The binder covered a patch where helices met acidic loops on a phage gp6-like head-tail connector protein from Bacillota. The helices offered leucine, isoleucine and tyrosine side chains, while the loops offered carboxylates and exposed backbone.

The target sequence was: MPGMTLLDKVKLHLRIDGSGDDVLLASLVSAAKQYLLNAGVREPNVEEEGNGKLSLYELAVSLYVGMIYDGDEKSKLDRAMTAIILQLKDYSGGDESA

The starting antibody Fv was: VH: QVQLVQSGAEVKKPGSSVKVSCKASGYDFGWDHTHWVRQAPGQGLEWMGWIHLFVGFTQYNEKFKGRVTITADKSTSTAYMELSSLRSEDTAVYYCARRNSSQLYWGQGTTVTVSS VL: DIQMTQSPSSLSASVGDRVTITCKASQNFSPEFAWYQQKPGKAPKSLISSDSSLQSGVPSRFSGSGSGTDFTLTISSLQPEDFATYFCQQRWGSRYTFGQGTKVEIK

Binder residues carry the prefix HC or LC, for heavy or light chain, and are numbered sequentially along each chain; residues without a prefix belong to the target. All structures and binding outcomes were computed, and none was tested by experiment.

At the outset, HC Trp31 lay against Tyr64, Ile68, Glu73, Lys74 and Leu77, and HC Phe57 covered the helix bearing Leu24 and Leu28. LC Arg91 and LC Arg95 formed salt bridges with Asp70 and Asp21, respectively. Each mutant was made from, and compared with, the best design so far, called the incumbent.

With HC Asp32Gly and HC Phe57Gly together, predicted affinity decreased. HC Asp32, in CDR-H1, had only grazed Asp72 and Glu73, whereas HC Phe57, in CDR-H2, had packed against Leu24, Ser27, Leu28 and Ala31. The mutant could not be placed confidently on the target. Glycine removes packing surface and loosens a backbone, but the two mutations could not be judged separately here.

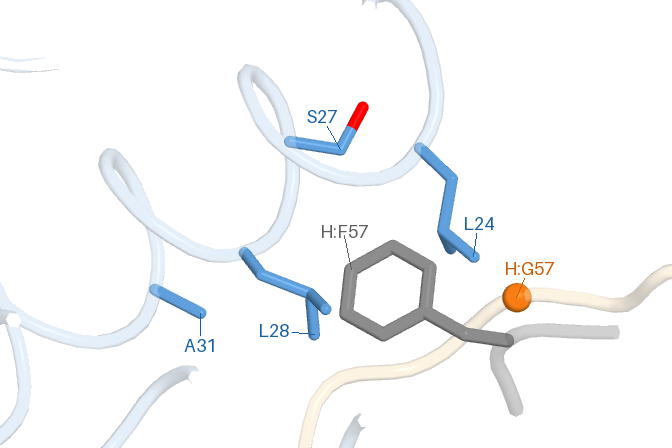
HC Phe57Gly is overlaid on the earlier pose beside Leu24, Ser27, Leu28 and Ala31, with the old side chain gray, the new residue orange and the target's residues blue. The close-ups each come from a single predicted structure, whose polar contacts are dashed; the text counts only contacts that most of the models share.

When HC Ser101Lys was made in CDR-H3, modelled binding went down. The serine had merely skirted Gly71, Asp72 and Glu73. The lysine formed a salt bridge with Asp72 but also approached the like charge of Lys76, and the pose shifted. Some new contacts appeared, while HC Trp31 left Tyr64, HC His33 left Gly71 and HC Phe57 left Leu28. Repulsion and rearrangement may have outweighed the new ion pair.

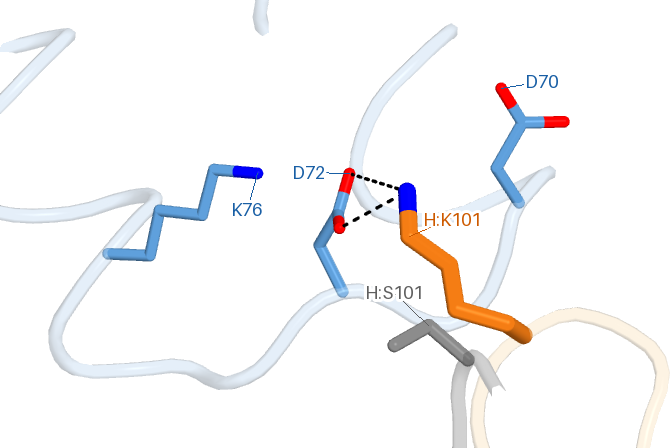
HC Ser101Lys is shown with Asp70, Asp72 and Lys76, the old binder overlaid on the new pose.

For the binder carrying LC Arg95Asn, association was predicted to be disfavored. This CDR-L3 arginine had paired with Asp21, and the shorter, neutral asparagine kept no steady contact with the target. Packing changed elsewhere too, with HC Phe57 exchanging Ser27 and Leu28 for Val23. The salt bridge had probably helped to hold the binder in register.

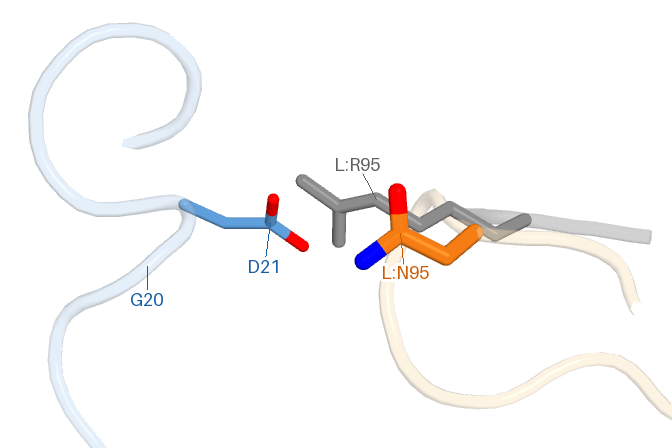
LC Arg95Asn is shown beside Gly20 and Asp21.

Introduced together, HC Ser101Trp and LC Ser94Asp severely compromised computed affinity. LC Ser94 had hydrogen-bonded to Asp21 and engaged Tyr69 through both packing and a backbone hydrogen bond. No reliable pose emerged for the mutant. A carboxylate beside Asp21 could have been repelled, and tryptophan could have crowded the loop that HC Ser101 had only brushed, but neither effect was isolated.

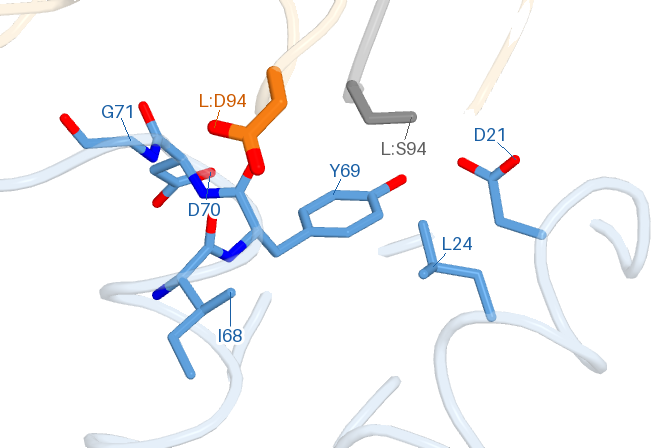
LC Ser94Asp is overlaid on the earlier pose among Asp21, Leu24, Ile68, Tyr69, Asp70 and Gly71.

Predicted affinity fell steeply following HC Asp32Lys. A positive charge near Asp72 and Glu73 might have seemed complementary, yet the mutant had no dependable pose. The aspartate's marginal contacts did not explain the loss. It may instead have supported the shape of CDR-H1, where it sat between the contact residues HC Trp31 and HC His33.

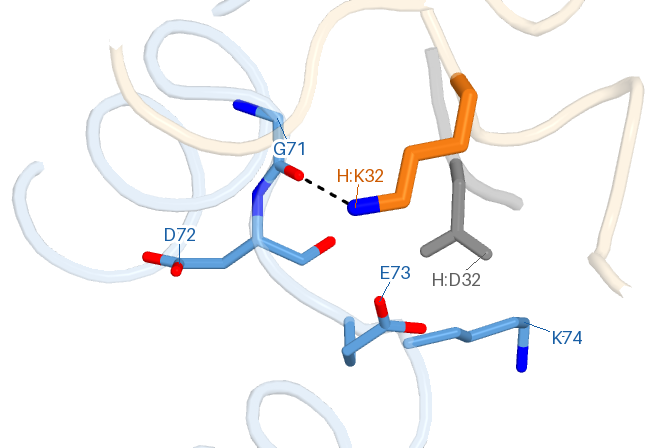
HC Asp32Lys is shown beside Gly71, Asp72, Glu73 and Lys74.

When HC Ser101Ala was combined with LC Arg91Asn, modelled binding dropped sharply. The first mutation removed a hydroxyl at the edge of the interface, and the second removed the side chain that had packed against Asp70 and paired with its charge. The resulting pose was too uncertain to interpret, and the loss could not be assigned to either mutation.

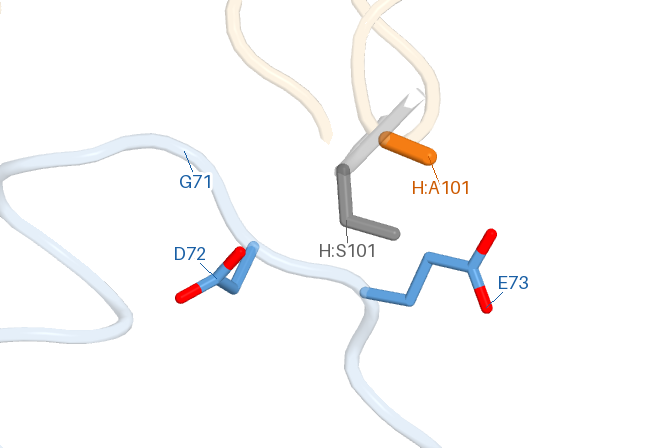
HC Ser101Ala is shown near Gly71, Asp72 and Glu73.

For HC Asp32Gly alone, computed association was less favorable than for the incumbent, again without a trustworthy pose. This mutation was therefore enough to cause a loss even with HC Phe57 intact. Since both glycine and lysine fared worse than an aspartate that scarcely met the target, a structural role within the loop seemed plausible.

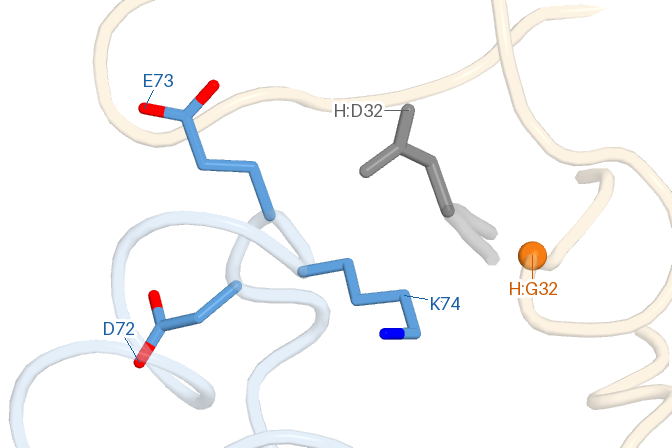
HC Asp32Gly is overlaid on the earlier pose near Asp72, Glu73 and Lys74.

The pair HC Phe57Ile and LC Gly93Asn greatly improved predicted affinity, and this mutant became the incumbent. The isoleucine gave up the ring's contacts with Ser27 and Ala31 but retained Leu24 and Leu28, natural partners for a branched aliphatic group. LC Asn93 hydrogen-bonded through its backbone to Tyr69, which the glycine had hardly reached.

Elsewhere, HC Trp31 and HC Arg99 gained hydrogen bonds to the backbone of Asp72 and Asp70, respectively, and HC Gln59 settled against Leu24. HC Trp31 lost Tyr64, and LC Ser94 lost its bond to Asp21. The binder appeared to have seated itself better overall, although neither mutation could be credited alone.

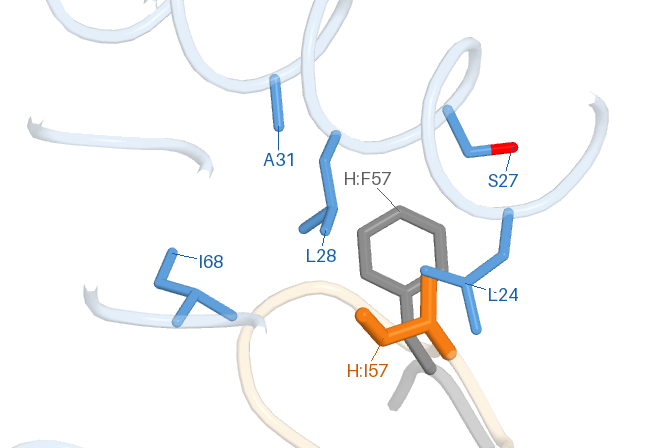
HC Phe57Ile is shown with Leu24, Ser27, Leu28, Ala31 and Ile68.

Following HC Trp31Phe and HC Ile57Thr, computed affinity decreased greatly. The tryptophan had packed against Ile68, Lys74 and Leu77 while bonding to the backbone of Asp72. Phenylalanine, smaller and lacking the indole NH, reached only Glu73 and Lys74. The more polar threonine kept Leu24 but lost Leu28, and HC Gln59 also parted from Leu24. Nonpolar contact thus shrank at two sites, either of which could have contributed.

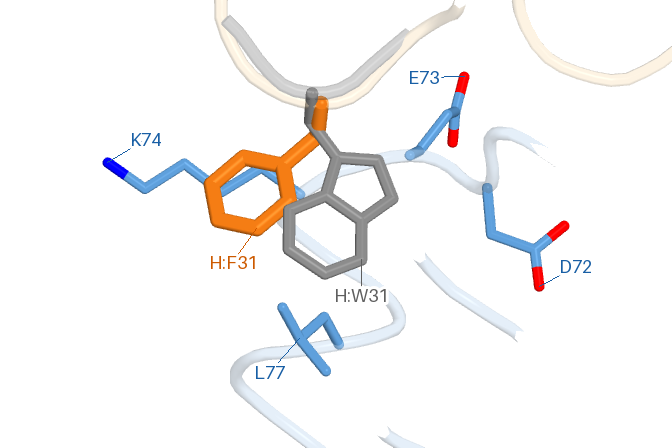
HC Trp31Phe is shown with Asp72, Glu73, Lys74 and Leu77, the old binder overlaid on the new pose.

When LC Asn93Leu and LC Ser94Asp were made, predicted binding went far down. Both original residues had engaged Tyr69, one by a backbone hydrogen bond and the other by packing, and the mutant yielded no convincing pose. This was the second large loss involving LC Ser94Asp, consistent with repulsion from nearby Asp21, though another mutation accompanied it both times.

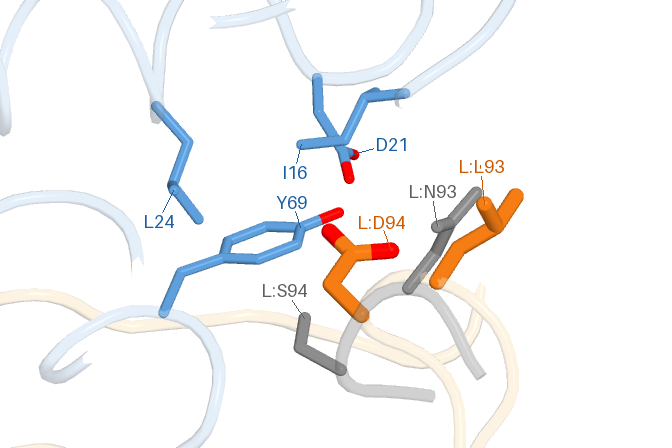
LC Asn93Leu and LC Ser94Asp are overlaid on the earlier pose near Ile16, Asp21, Leu24 and Tyr69.

For the binder carrying LC Arg91Ile, modelled association was on par with the incumbent, which was retained. The arginine's packing and salt bridge with Asp70 both disappeared, and isoleucine made no lasting contact in their place. The ion pair apparently added little in this background, perhaps because pairing charges at a surface barely repays the cost of removing their water.

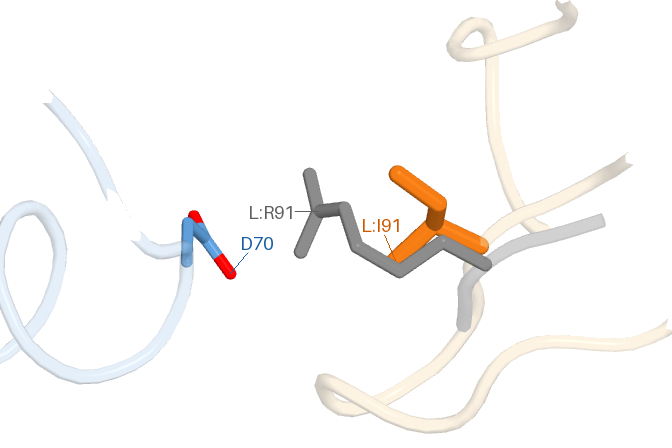
LC Arg91Ile is shown opposite Asp70.

Introduced into the incumbent, LC Ser94Thr left predicted affinity about the same and was not carried forward. Threonine kept a small, neutral hydroxyl side chain and packed against Tyr69 as serine had. HC Trp50 gained contact with Leu24, and HC Arg99 and LC Arg91 made further polar contacts with Asp70, but these brought no clear advantage.

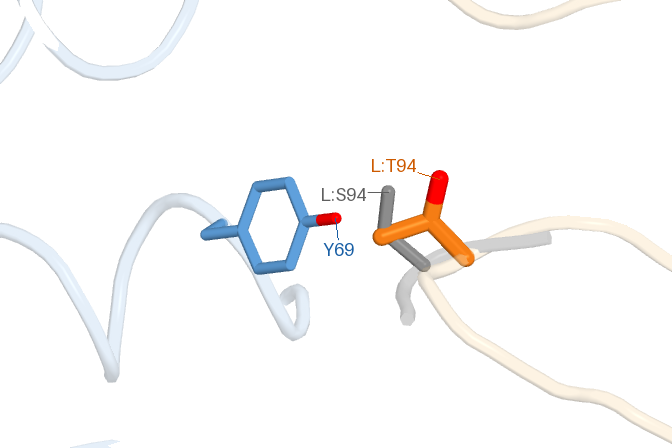
LC Ser94Thr is shown against Tyr69.

Computed affinity declined following HC His52Asn and LC Asn93Gly. The histidine ring had rested on Ile68, which asparagine only grazed, and the return to glycine removed the backbone bond to Tyr69. New packing by HC Trp31, HC Trp50 and HC Phe54 evidently did not compensate. Because the reversion came with a second mutation, it did not establish the separate value of LC Asn93.

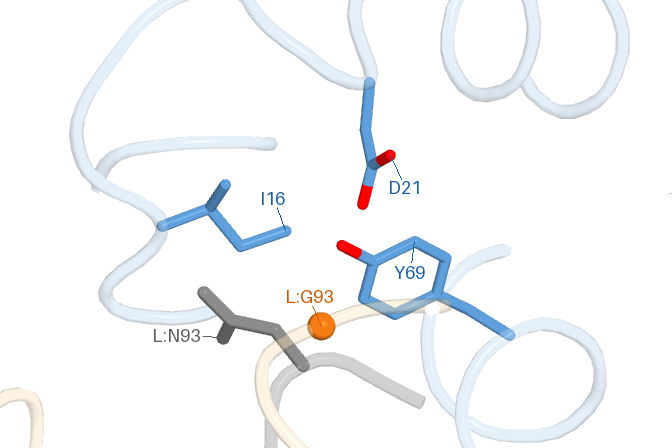
LC Asn93Gly is shown near Ile16, Asp21 and Tyr69.

When HC His33Asn was paired with LC Arg91Lys, modelled binding weakened. The histidine had hydrogen-bonded to the backbone of Ile68 and packed against Gly71, whereas asparagine kept only a faint contact with Gly71. The lysine bonded to the backbone of Asp70 in place of the former salt bridge. Since isoleucine had been tolerated at LC position 91, loss of the histidine was the likelier cause, though it was not tested alone.

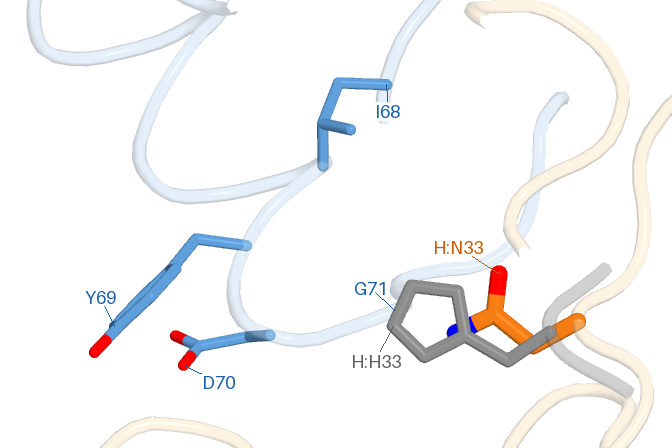
HC His33Asn is shown beside Ile68, Tyr69, Asp70 and Gly71.

For the binder carrying HC Phe54His, association was predicted to be favored, and this mutant replaced the incumbent. The CDR-H2 phenylalanine had only brushed Tyr64, and histidine made no persistent target contact, while HC Trp31 gained packing against Glu73. These small changes did not fully explain the gain. A more polar ring may simply have suited this peripheral position.

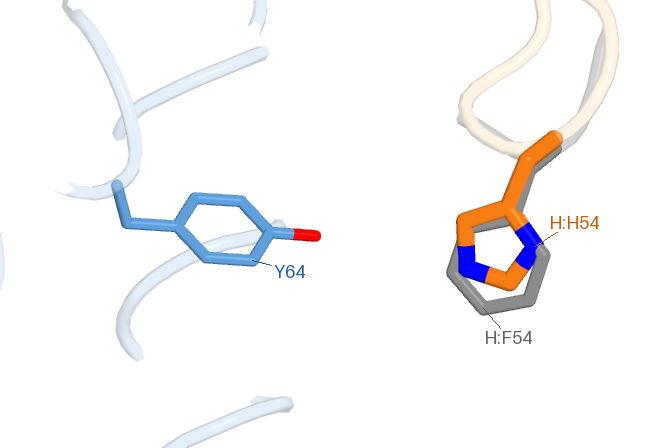
HC Phe54His is shown near Tyr64.

The best design overall carried HC Phe54His, HC Phe57Ile and LC Gly93Asn. It had a confidently modelled interface and was predicted to bind far better than the starting Fv.

Its sequence was: VH: QVQLVQSGAEVKKPGSSVKVSCKASGYDFGWDHTHWVRQAPGQGLEWMGWIHLHVGITQYNEKFKGRVTITADKSTSTAYMELSSLRSEDTAVYYCARRNSSQLYWGQGTTVTVSS VL: DIQMTQSPSSLSASVGDRVTITCKASQNFSPEFAWYQQKPGKAPKSLISSDSSLQSGVPSRFSGSGSGTDFTLTISSLQPEDFATYFCQQRWNSRYTFGQGTKVEIK

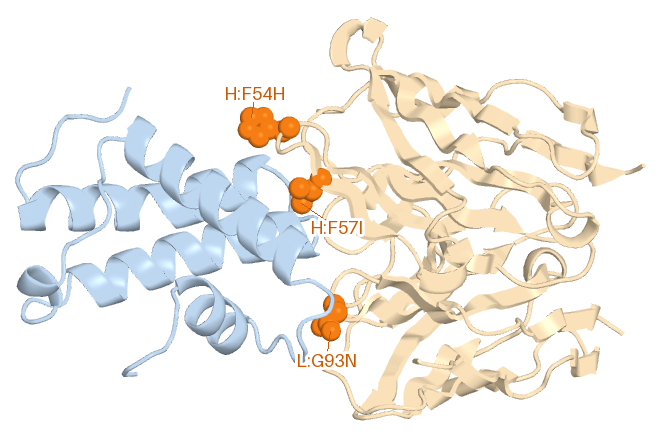
The final complex is shown with the target pale blue, the binder pale orange and the side chains that differ from the start as orange spheres.

Taken together, the predictions favored nonpolar cover for the target's helices and hydrogen bonds to the backbone from Ile68 to Asp72. In the heavy chain, this meant tryptophan at 31 spanning Ile68 to Leu77, histidines at 33 and 52 around Ile68, isoleucine at 57 against Leu24 and Leu28, and arginine at 99 reaching Asp70. In the light chain, it meant asparagine at 93 and serine or threonine at 94 beside Tyr69, with arginine at 95 facing Asp21. Several of these preferences rested on paired mutations or on contacts alone. At the margins, HC 54 did better with histidine than phenylalanine, and LC 91 could forgo its salt bridge.

The predictions argued against replacing HC Asp32, placing lysine at HC 101 near Lys76 and, less certainly, shrinking the packing residues or bringing an acid to LC 94. On this acidic surface, the models did not reward positive charge for its own sake, and its value depended on where it sat.